A binder at this site must cover hydrophobic side chains on a helical surface while accommodating the acidic and polar groups beside them. The target is a response regulatory domain-containing protein from Enterobacteriaceae, and the binder is a nanobody. All structures and effects on binding described here are computed, not measured.

Target sequence: MINVLVVDDDAMVAELNSSFIGQVPGFHCVGTAATPQQAREFLFNSETPIYLVLLDIYMQQENGLDLLPELRQAQSSVEVIIISSAADAENIKTSLHYGVVDYLIKPFQFPRFEEALTGWRQKKSLMDNQHYYQ

Starting nanobody: QVQLQESGGGLVQPGGSLRLSCAASGSTSSILGYGWYRQAPGKQREQVATIFRDGSIKYADSVKGRFTISRDNAKNTVYLQMNSLKPEDTAVYYCNALFDLPNGIPEFSWGQGTQVTVSS

Predicted starting complex, target first:
């Protein structure tokens, strides 16, 4: 099972994304975090391994992008898919700088969501096999 | 499909109260939760309150202690009781529902909105 964390302060959107994850074979939503602080608890203070984060950029008074440098400084192998209500050039540049896997613009339908997850899994499988042969 | 109709908006004085209703029709047994959102002129739409099928409830910090979300499952209706209204509560209020399509994939449905104006 590929463990996924949802980070979004909108409880309805978090529930929709959690349900979407459950519809993609091999993926599991381990929880939802409504704030960056709650996300840090899952990512850094939990025994449950997390492989993928669905990260909302704008949460009430906080910017979700602040998690990206923290993950890189911790040398975490956790990968990130950004979910945003807008395609802002600066947010896209920041996302590319920190090597996020995908960037989904709200609203999106399940097929686009599934494409993002399965695309990540395919790339991860190739990288894991190459790692074994080095 | 799920259709939603809001009602109960209007003009009220500061400190007053209003009760919004949102009646759901269609495939109502597939509804996983309801939410109230609001959008003031020149601002982004924001979450106000949610109630899920299991009874769990969430409020935005700006309305805690003043607003109460509730539902009547027999009438497929969700309510927002708004007390101690302030001018900054002035907005168009939208109801939404999260529901399962027949294939098990969730989707949102939105109402048309109802205007709430808090003015002296």
């Amino acid at each position: 099972m590929i463990n996924v964390l949802v980070v979004d302060d909108d409880a309805m959107v978090a529930e929709l994304n959690s349900s979407f994850i459950g519809q993609v074979p091999g993926f599991h939503c381990v929880g939802t975090a409504a704030t960056p602080q709650q996300a840090r608890e899952f990512l850094f203070n939990s025994e449950t391994p997390i492989y993928l984060v669905l990260l909302d950029i704008y949460m009430q008074q906080e910017n979700g992008l602040d998690l990206l440098p923290e993950l890189r400084q911790a040398q975490s192998s956790v990968e990130v898919i950004i979910i945003s209500s807008a395609a802002d050039a600066e947010n896209i540049k920041t996302s590319l700088h920190y090597g996020v896997v995908d960037y989904l613009i709200k609203p999106f339908q399940f097929p686009r969501f599934e494409e993002a997850l399965t695309g990540w899994r395919q790339k991860k499988s190739l990288m894991d096999n190459q790692h074994y042969y080095q | 499909q799920v259709q939603l109709q809001e009602s109960g908006g209007g003009l009220v004085q500061p400190g007053g109260s209003l009760r919004l209703s949102c009646a759901a029709s269609g495939s109502t047994s597939s509804i996983l939760g309801y939410g109230w959102y609001r959008q003031a002129p020149g601002k982004q739409r924001e979450q106000v309150a949610t109630i899920f099928r299991d009874g769990s409830i969430k409020y935005a910090d700006s309305v805690k202690g003043r607003f109460t979300i509730s539902r009547d499952n027999a009438k497929n209706t969700v309510y927002l009781q708004m007390n101690s209204l302030k001018p900054e509560d002035t907005a168009v209020y939208y109801c939404n529902a999260l529901f399962d399509l027949p294939n098990g994939i969730p989707e949102f449905s939105w109402g048309q909105g109802t205007q709430v104006t808090v003015s002296s």

Numbering runs sequentially along each chain and follows no antibody scheme. Initially, the nanobody's framework residues Tyr37 and Gln47 meet target Asp10, and CDR2 residues Thr50 and Phe52 lie against target Met12. CDR3 covers the target's surface from Met12 to Gln23 and reaches its Phe110. This design is the first lead. Each replacement below is made in the nanobody.

Under F108W, predicted affinity for the target goes down. Phe108 in CDR3 rests on target Met12, Val13 and Leu16, and tryptophan touches the same residues. The contacts do not explain the loss, although the larger ring may fit less comfortably.

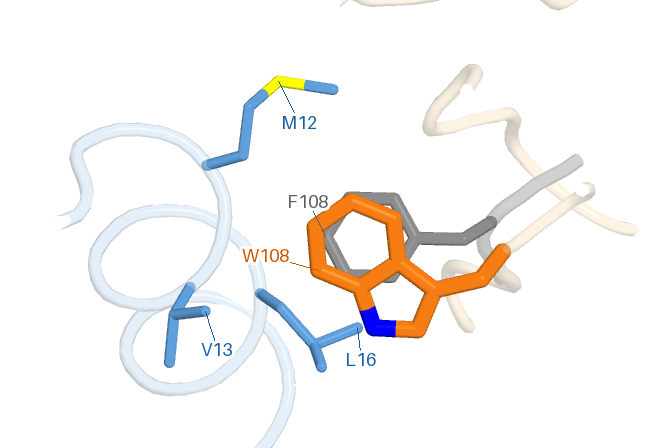
F108W beside target Met12, Val13 and Leu16, with the old side chain in gray, the new one in orange and target residues in blue. Only one of the repeated predictions is pictured each time, with dashes for its possible hydrogen bonds; the discussion ignores those that don't recur across predictions.

The A97Y mutant's predicted engagement with the target fades sharply. Ala97 in CDR3 only grazes target Met12, and with tyrosine there the complex cannot be modelled reliably. The position probably lacks room for an aromatic ring.

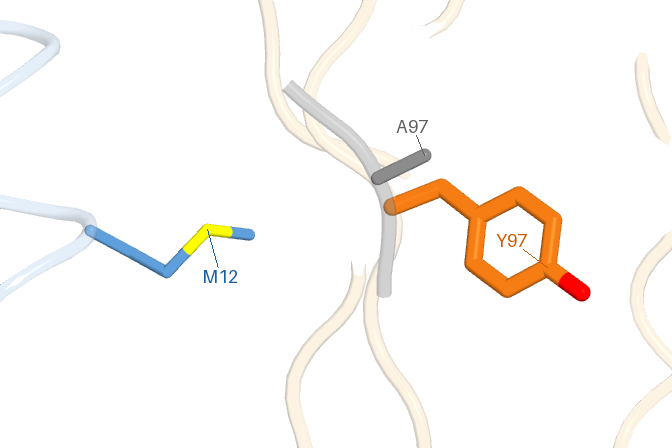
A97Y shown with target Met12.

Judged against the current lead, I105L confers essentially no change in predicted binding. Ile105 in CDR3 lies against target Phe20 and Phe110. Leucine keeps both contacts and also touches target Gln23, so either aliphatic isomer appears to suit this aromatic patch. Isoleucine is retained.

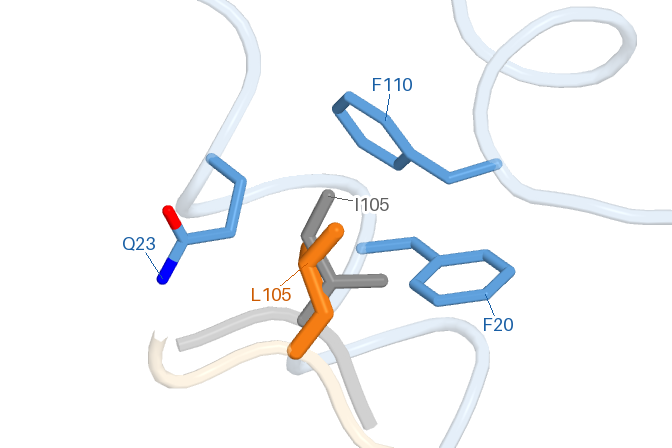
I105L shown with target Phe20, Gln23 and Phe110.

Built from the current lead, the P106L mutant is predicted to be much the weaker binder. Pro106 in CDR3 nestles against target Leu16, Ser19 and Phe20, whereas the leucine mutant has no dependable placement. Hydrophobicity alone seems insufficient, perhaps because proline also restrains the loop backbone.

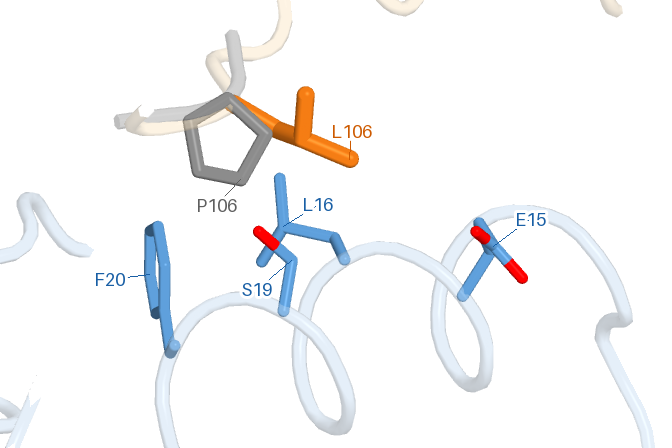
P106L shown with target Glu15, Leu16, Ser19 and Phe20.

Under F108S, computed affinity drops steeply. Serine is too small and polar to cover target Met12, Val13 and Leu16 as phenylalanine does, and no convincing complex emerges. Together with the tryptophan result, this suggests that position 108 needs a hydrophobic side chain of about phenylalanine's size.

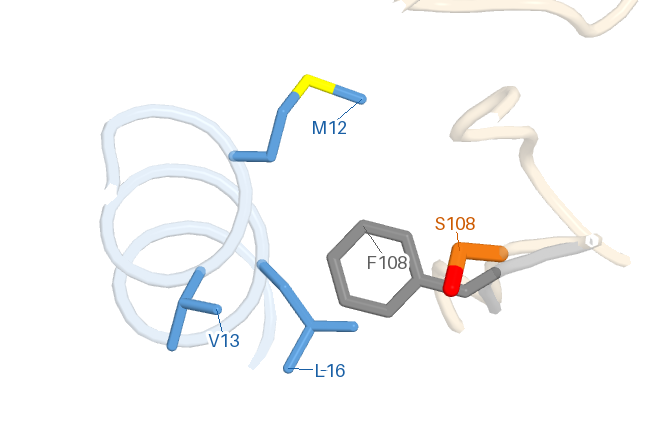
F108S laid onto the earlier design's pose, with target Met12, Val13 and Leu16.

With G104V, modelled engagement weakens greatly. Gly104 in CDR3 hydrogen-bonds to target Gln23 through its backbone, while the valine mutant's position on the target is uncertain. Glycine allows backbone angles that a β-branched residue disfavors, and the loop may need them here.

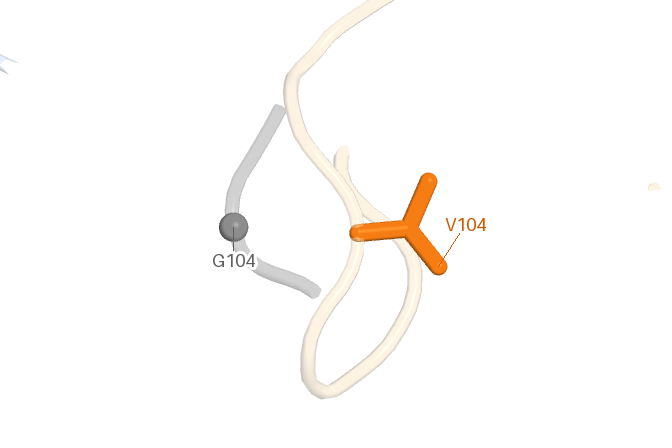
G104V, with no target residue near enough to be drawn.

Relative to the current lead, P106Y confers greatly diminished predicted binding. Proline's compact fit against target Leu16, Ser19 and Phe20 gives way to an unreliable pose. Like leucine, tyrosine adds bulk and removes the backbone restraint, and either effect could be responsible.

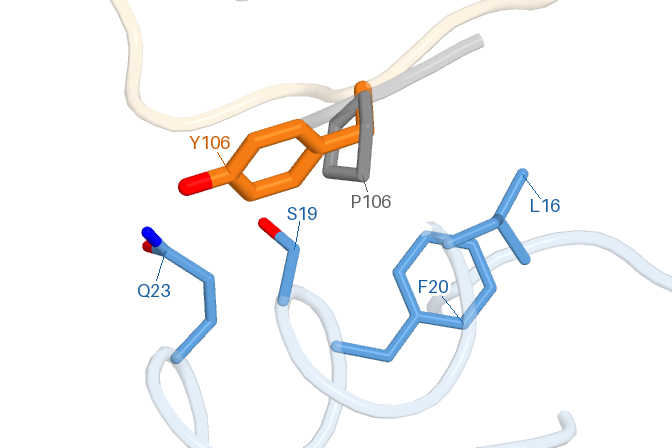
P106Y laid onto the earlier design's pose, with target Leu16, Ser19, Phe20 and Gln23.

The F52W mutant is expected to be a weaker binder than the current lead. Phe52 in CDR2 lies across target Ala11, Met12 and Glu15, but the tryptophan mutant settles into no trustworthy arrangement. The larger indole, with its polar NH, may match this surface less well.

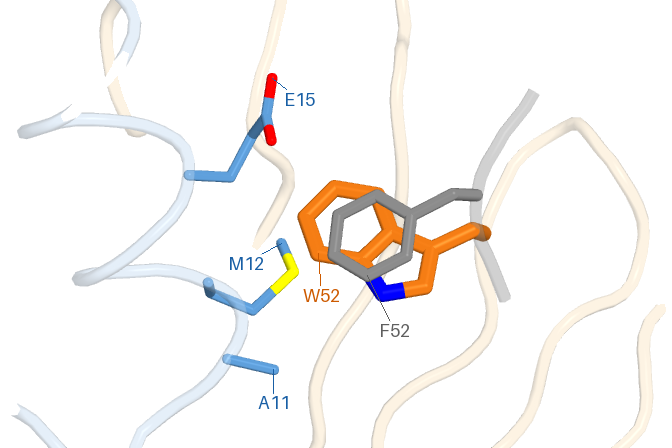
F52W shown with target Ala11, Met12 and Glu15.

Under N96R, predicted affinity goes up. Asn96 in CDR3 scarcely reaches target Met12, whereas arginine packs against it and forms a salt bridge with target Asp10. The framework also gains contacts: Tyr37 meets target Met12, and Gln47 hydrogen-bonds to the backbone of target Asp9 and Ala11. A long cationic side chain plausibly suits a spot where methionine lies near a carboxylate. This mutant becomes the current lead.

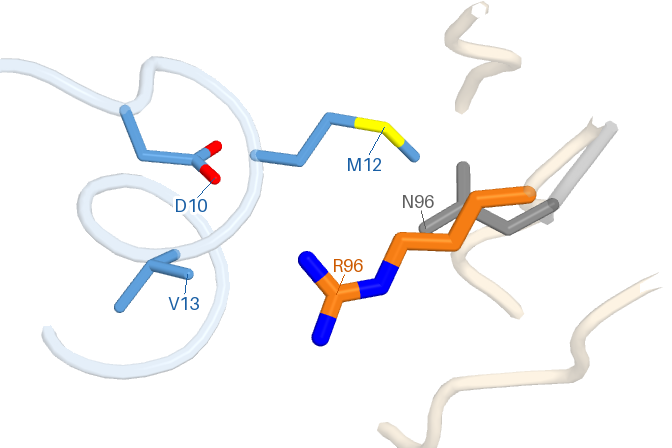
N96R shown with target Asp10, Met12 and Val13.

The Y34F mutant's engagement with the target likely remains steady. Residue 34 in CDR1 only brushes target Met12 with either ring, so the hydroxyl appears to contribute little. Tyrosine stays in place.

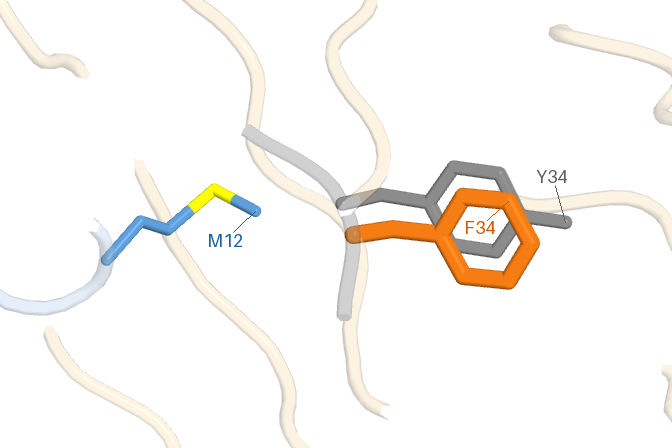
Y34F shown with target Met12.

Judged against the current lead, R96V confers far poorer computed binding. Valine loses the salt bridge to target Asp10 and makes only marginal contact with target Met12. The hydrogen bonds from nanobody Gln47 to the backbone of target Asp9 and Ala11 also disappear. A short, neutral side chain seems unable to support this part of the interface.

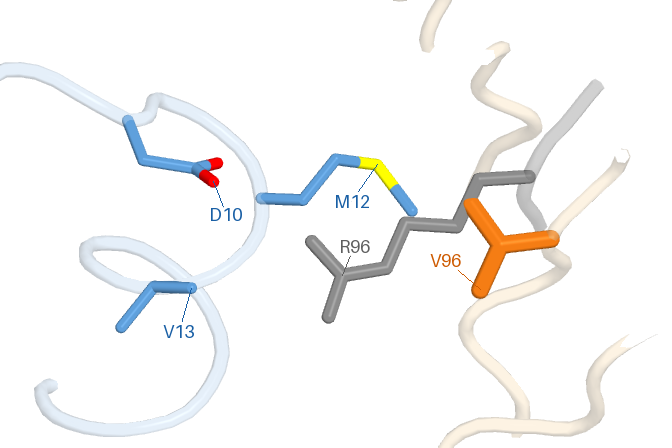
R96V shown with target Asp10, Met12 and Val13.

Made from the current lead, the L98E mutant is by far the weaker binder in prediction. Leu98 in CDR3 packs against target Glu15 and Leu16, and glutamate leaves the complex poorly defined. A carboxylate here would probably be repelled by Glu15 and be costly to bury against Leu16.

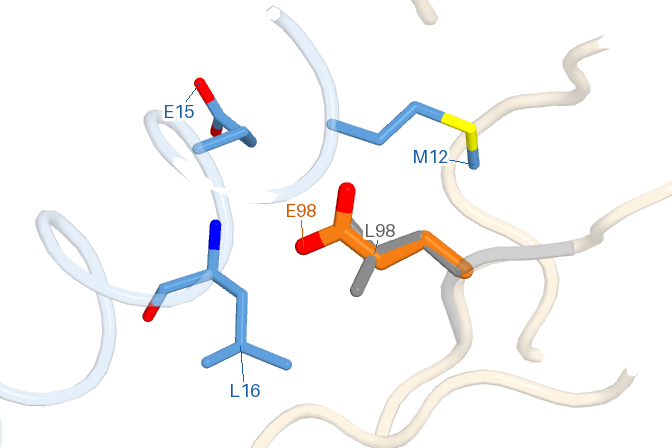
L98E laid onto the earlier design's pose, with target Met12, Glu15 and Leu16.

Under I105Y, expected affinity declines. In the current lead, Ile105 touches target Phe20, Gln23 and Phe110. Tyrosine keeps the last two but loses Phe20. Both isoleucine and leucine maintain that contact, so its loss may account for the decline.

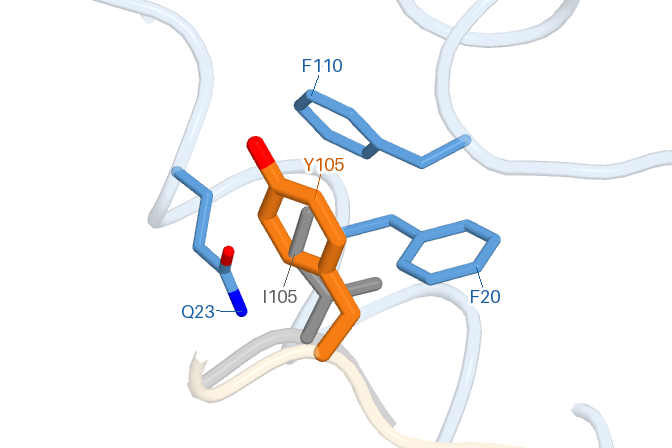
I105Y shown with target Phe20, Gln23 and Phe110.

For the R96K mutant, predicted engagement stays about level. Lysine still packs against target Met12 but shows no salt bridge with target Asp10, so that particular bond seems dispensable. Arginine and lysine share length and positive charge, both of which asparagine and valine lack, and these mutants do not separate the two properties. Arginine is kept.

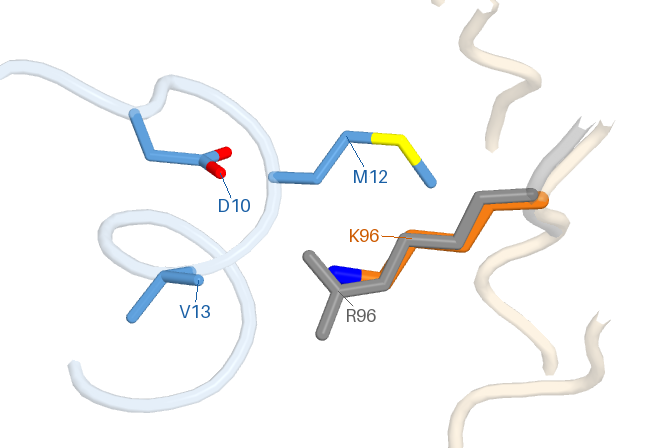
R96K shown with target Asp10, Met12 and Val13.

Compared with the current lead, F52Y confers markedly diminished modelled binding. Tyrosine still lies against target Met12 and Glu15, and it gains hydrogen bonds to the backbone of target Ala11 and Met12. However, packing on Ala11 is lost, as is the bond from nanobody Gln47 to the backbone of target Asp9. As with tryptophan, a larger and more polar ring may disturb a close fit, which the new hydrogen bonds do not appear to offset.

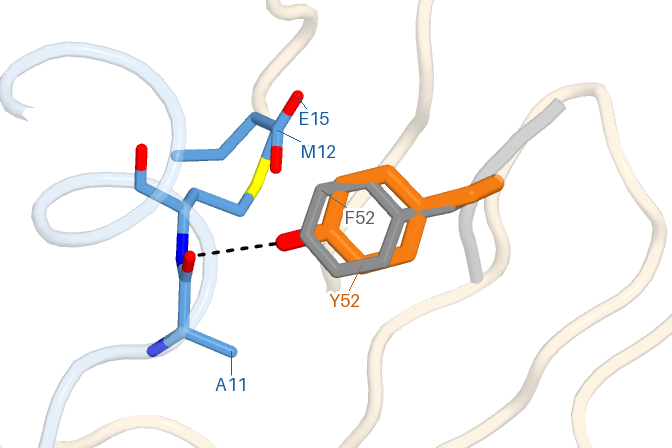
F52Y shown with target Ala11, Met12 and Glu15.

The P106V mutant is computed to be a much weaker binder than the current lead. Valine is close to proline in size, yet the contacts with target Leu16, Ser19 and Phe20 give way to an uncertain pose. With leucine and tyrosine faring similarly, proline's ring shape and backbone restraint are a likelier explanation than size alone.

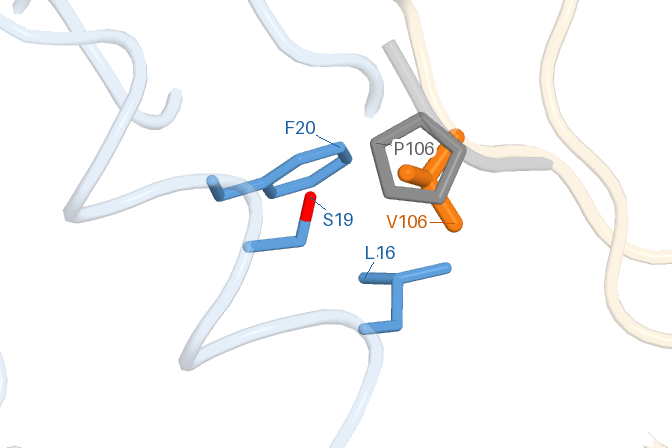
P106V laid onto the earlier design's pose, with target Leu16, Ser19 and Phe20.

Under L32R, predicted affinity rises. Leu32 in CDR1 has no consistent contact with the target, whereas arginine forms a salt bridge with target Glu15 and a hydrogen bond with target Ser19. Its reach and charge apparently let an unused position engage the polar side of the helix. This mutant, which also carries N96R, becomes the current lead.

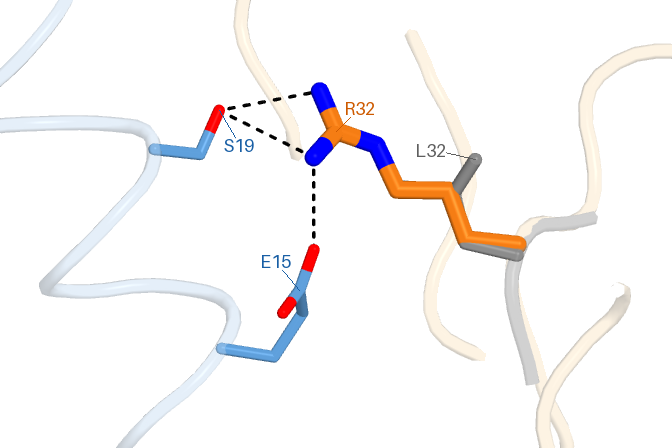
L32R shown with target Glu15 and Ser19.

When I105L is made in this new background, engagement likely remains steady. Leucine touches target Phe20, Gln23 and Phe110 just as isoleucine does, and nanobody Thr50 gains a contact with target Ala11 to no evident benefit. The isomers again appear interchangeable, and isoleucine remains.

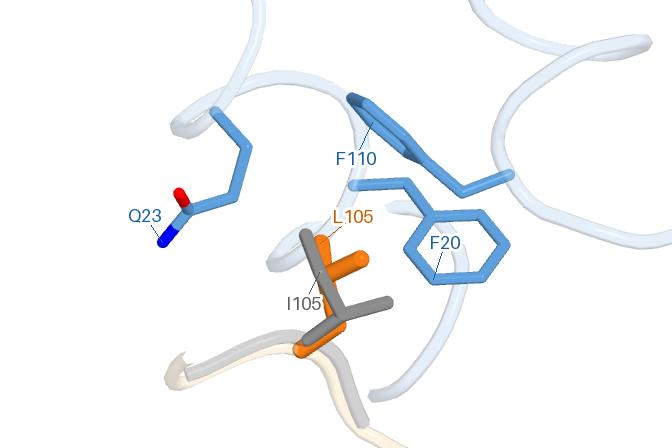
I105L shown with target Phe20, Gln23 and Phe110.

The best design overall is L32R+N96R. It is predicted to bind far better than the starting nanobody, although its modelled interface is only moderately certain.

Final nanobody: QVQLQESGGGLVQPGGSLRLSCAASGSTSSIRGYGWYRQAPGKQREQVATIFRDGSIKYADSVKGRFTISRDNAKNTVYLQMNSLKPEDTAVYYCRALFDLPNGIPEFSWGQGTQVTVSS

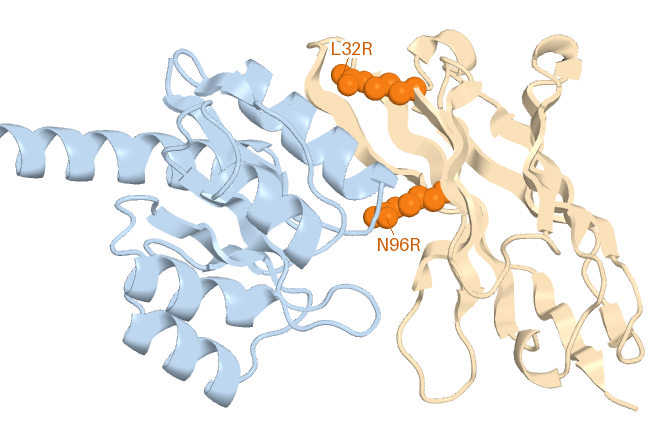
The whole final complex, with the target in pale blue, the nanobody in pale orange and the side chains that differ from the start as orange spheres.

For this target, the predictions favor a closely fitted hydrophobic center flanked by long cationic side chains. On the nanobody, the center calls for phenylalanine at 52 and 108 around target Met12, leucine at 98 against target Leu16, proline at 106 against target Leu16, Ser19 and Phe20, and isoleucine or leucine at 105 against target Phe20 and Phe110. The flanks favor arginine or lysine at 96, near target Asp10 and Met12, and arginine at 32, facing target Glu15 and Ser19. Framework residues Tyr37 and Gln47 add hydrogen bonds around target Asp10, though neither was varied.

The predictions also favor keeping Ala97 and Gly104 small, while position 34 accepts tyrosine or phenylalanine. They argue against enlarging the rings at 52 or 108, replacing Pro106, or introducing serine at 108, tyrosine at 105, a short neutral residue at 96 or an acidic one at 98. Extra hydrogen bonds appear to be a poor trade where they disturb existing packing.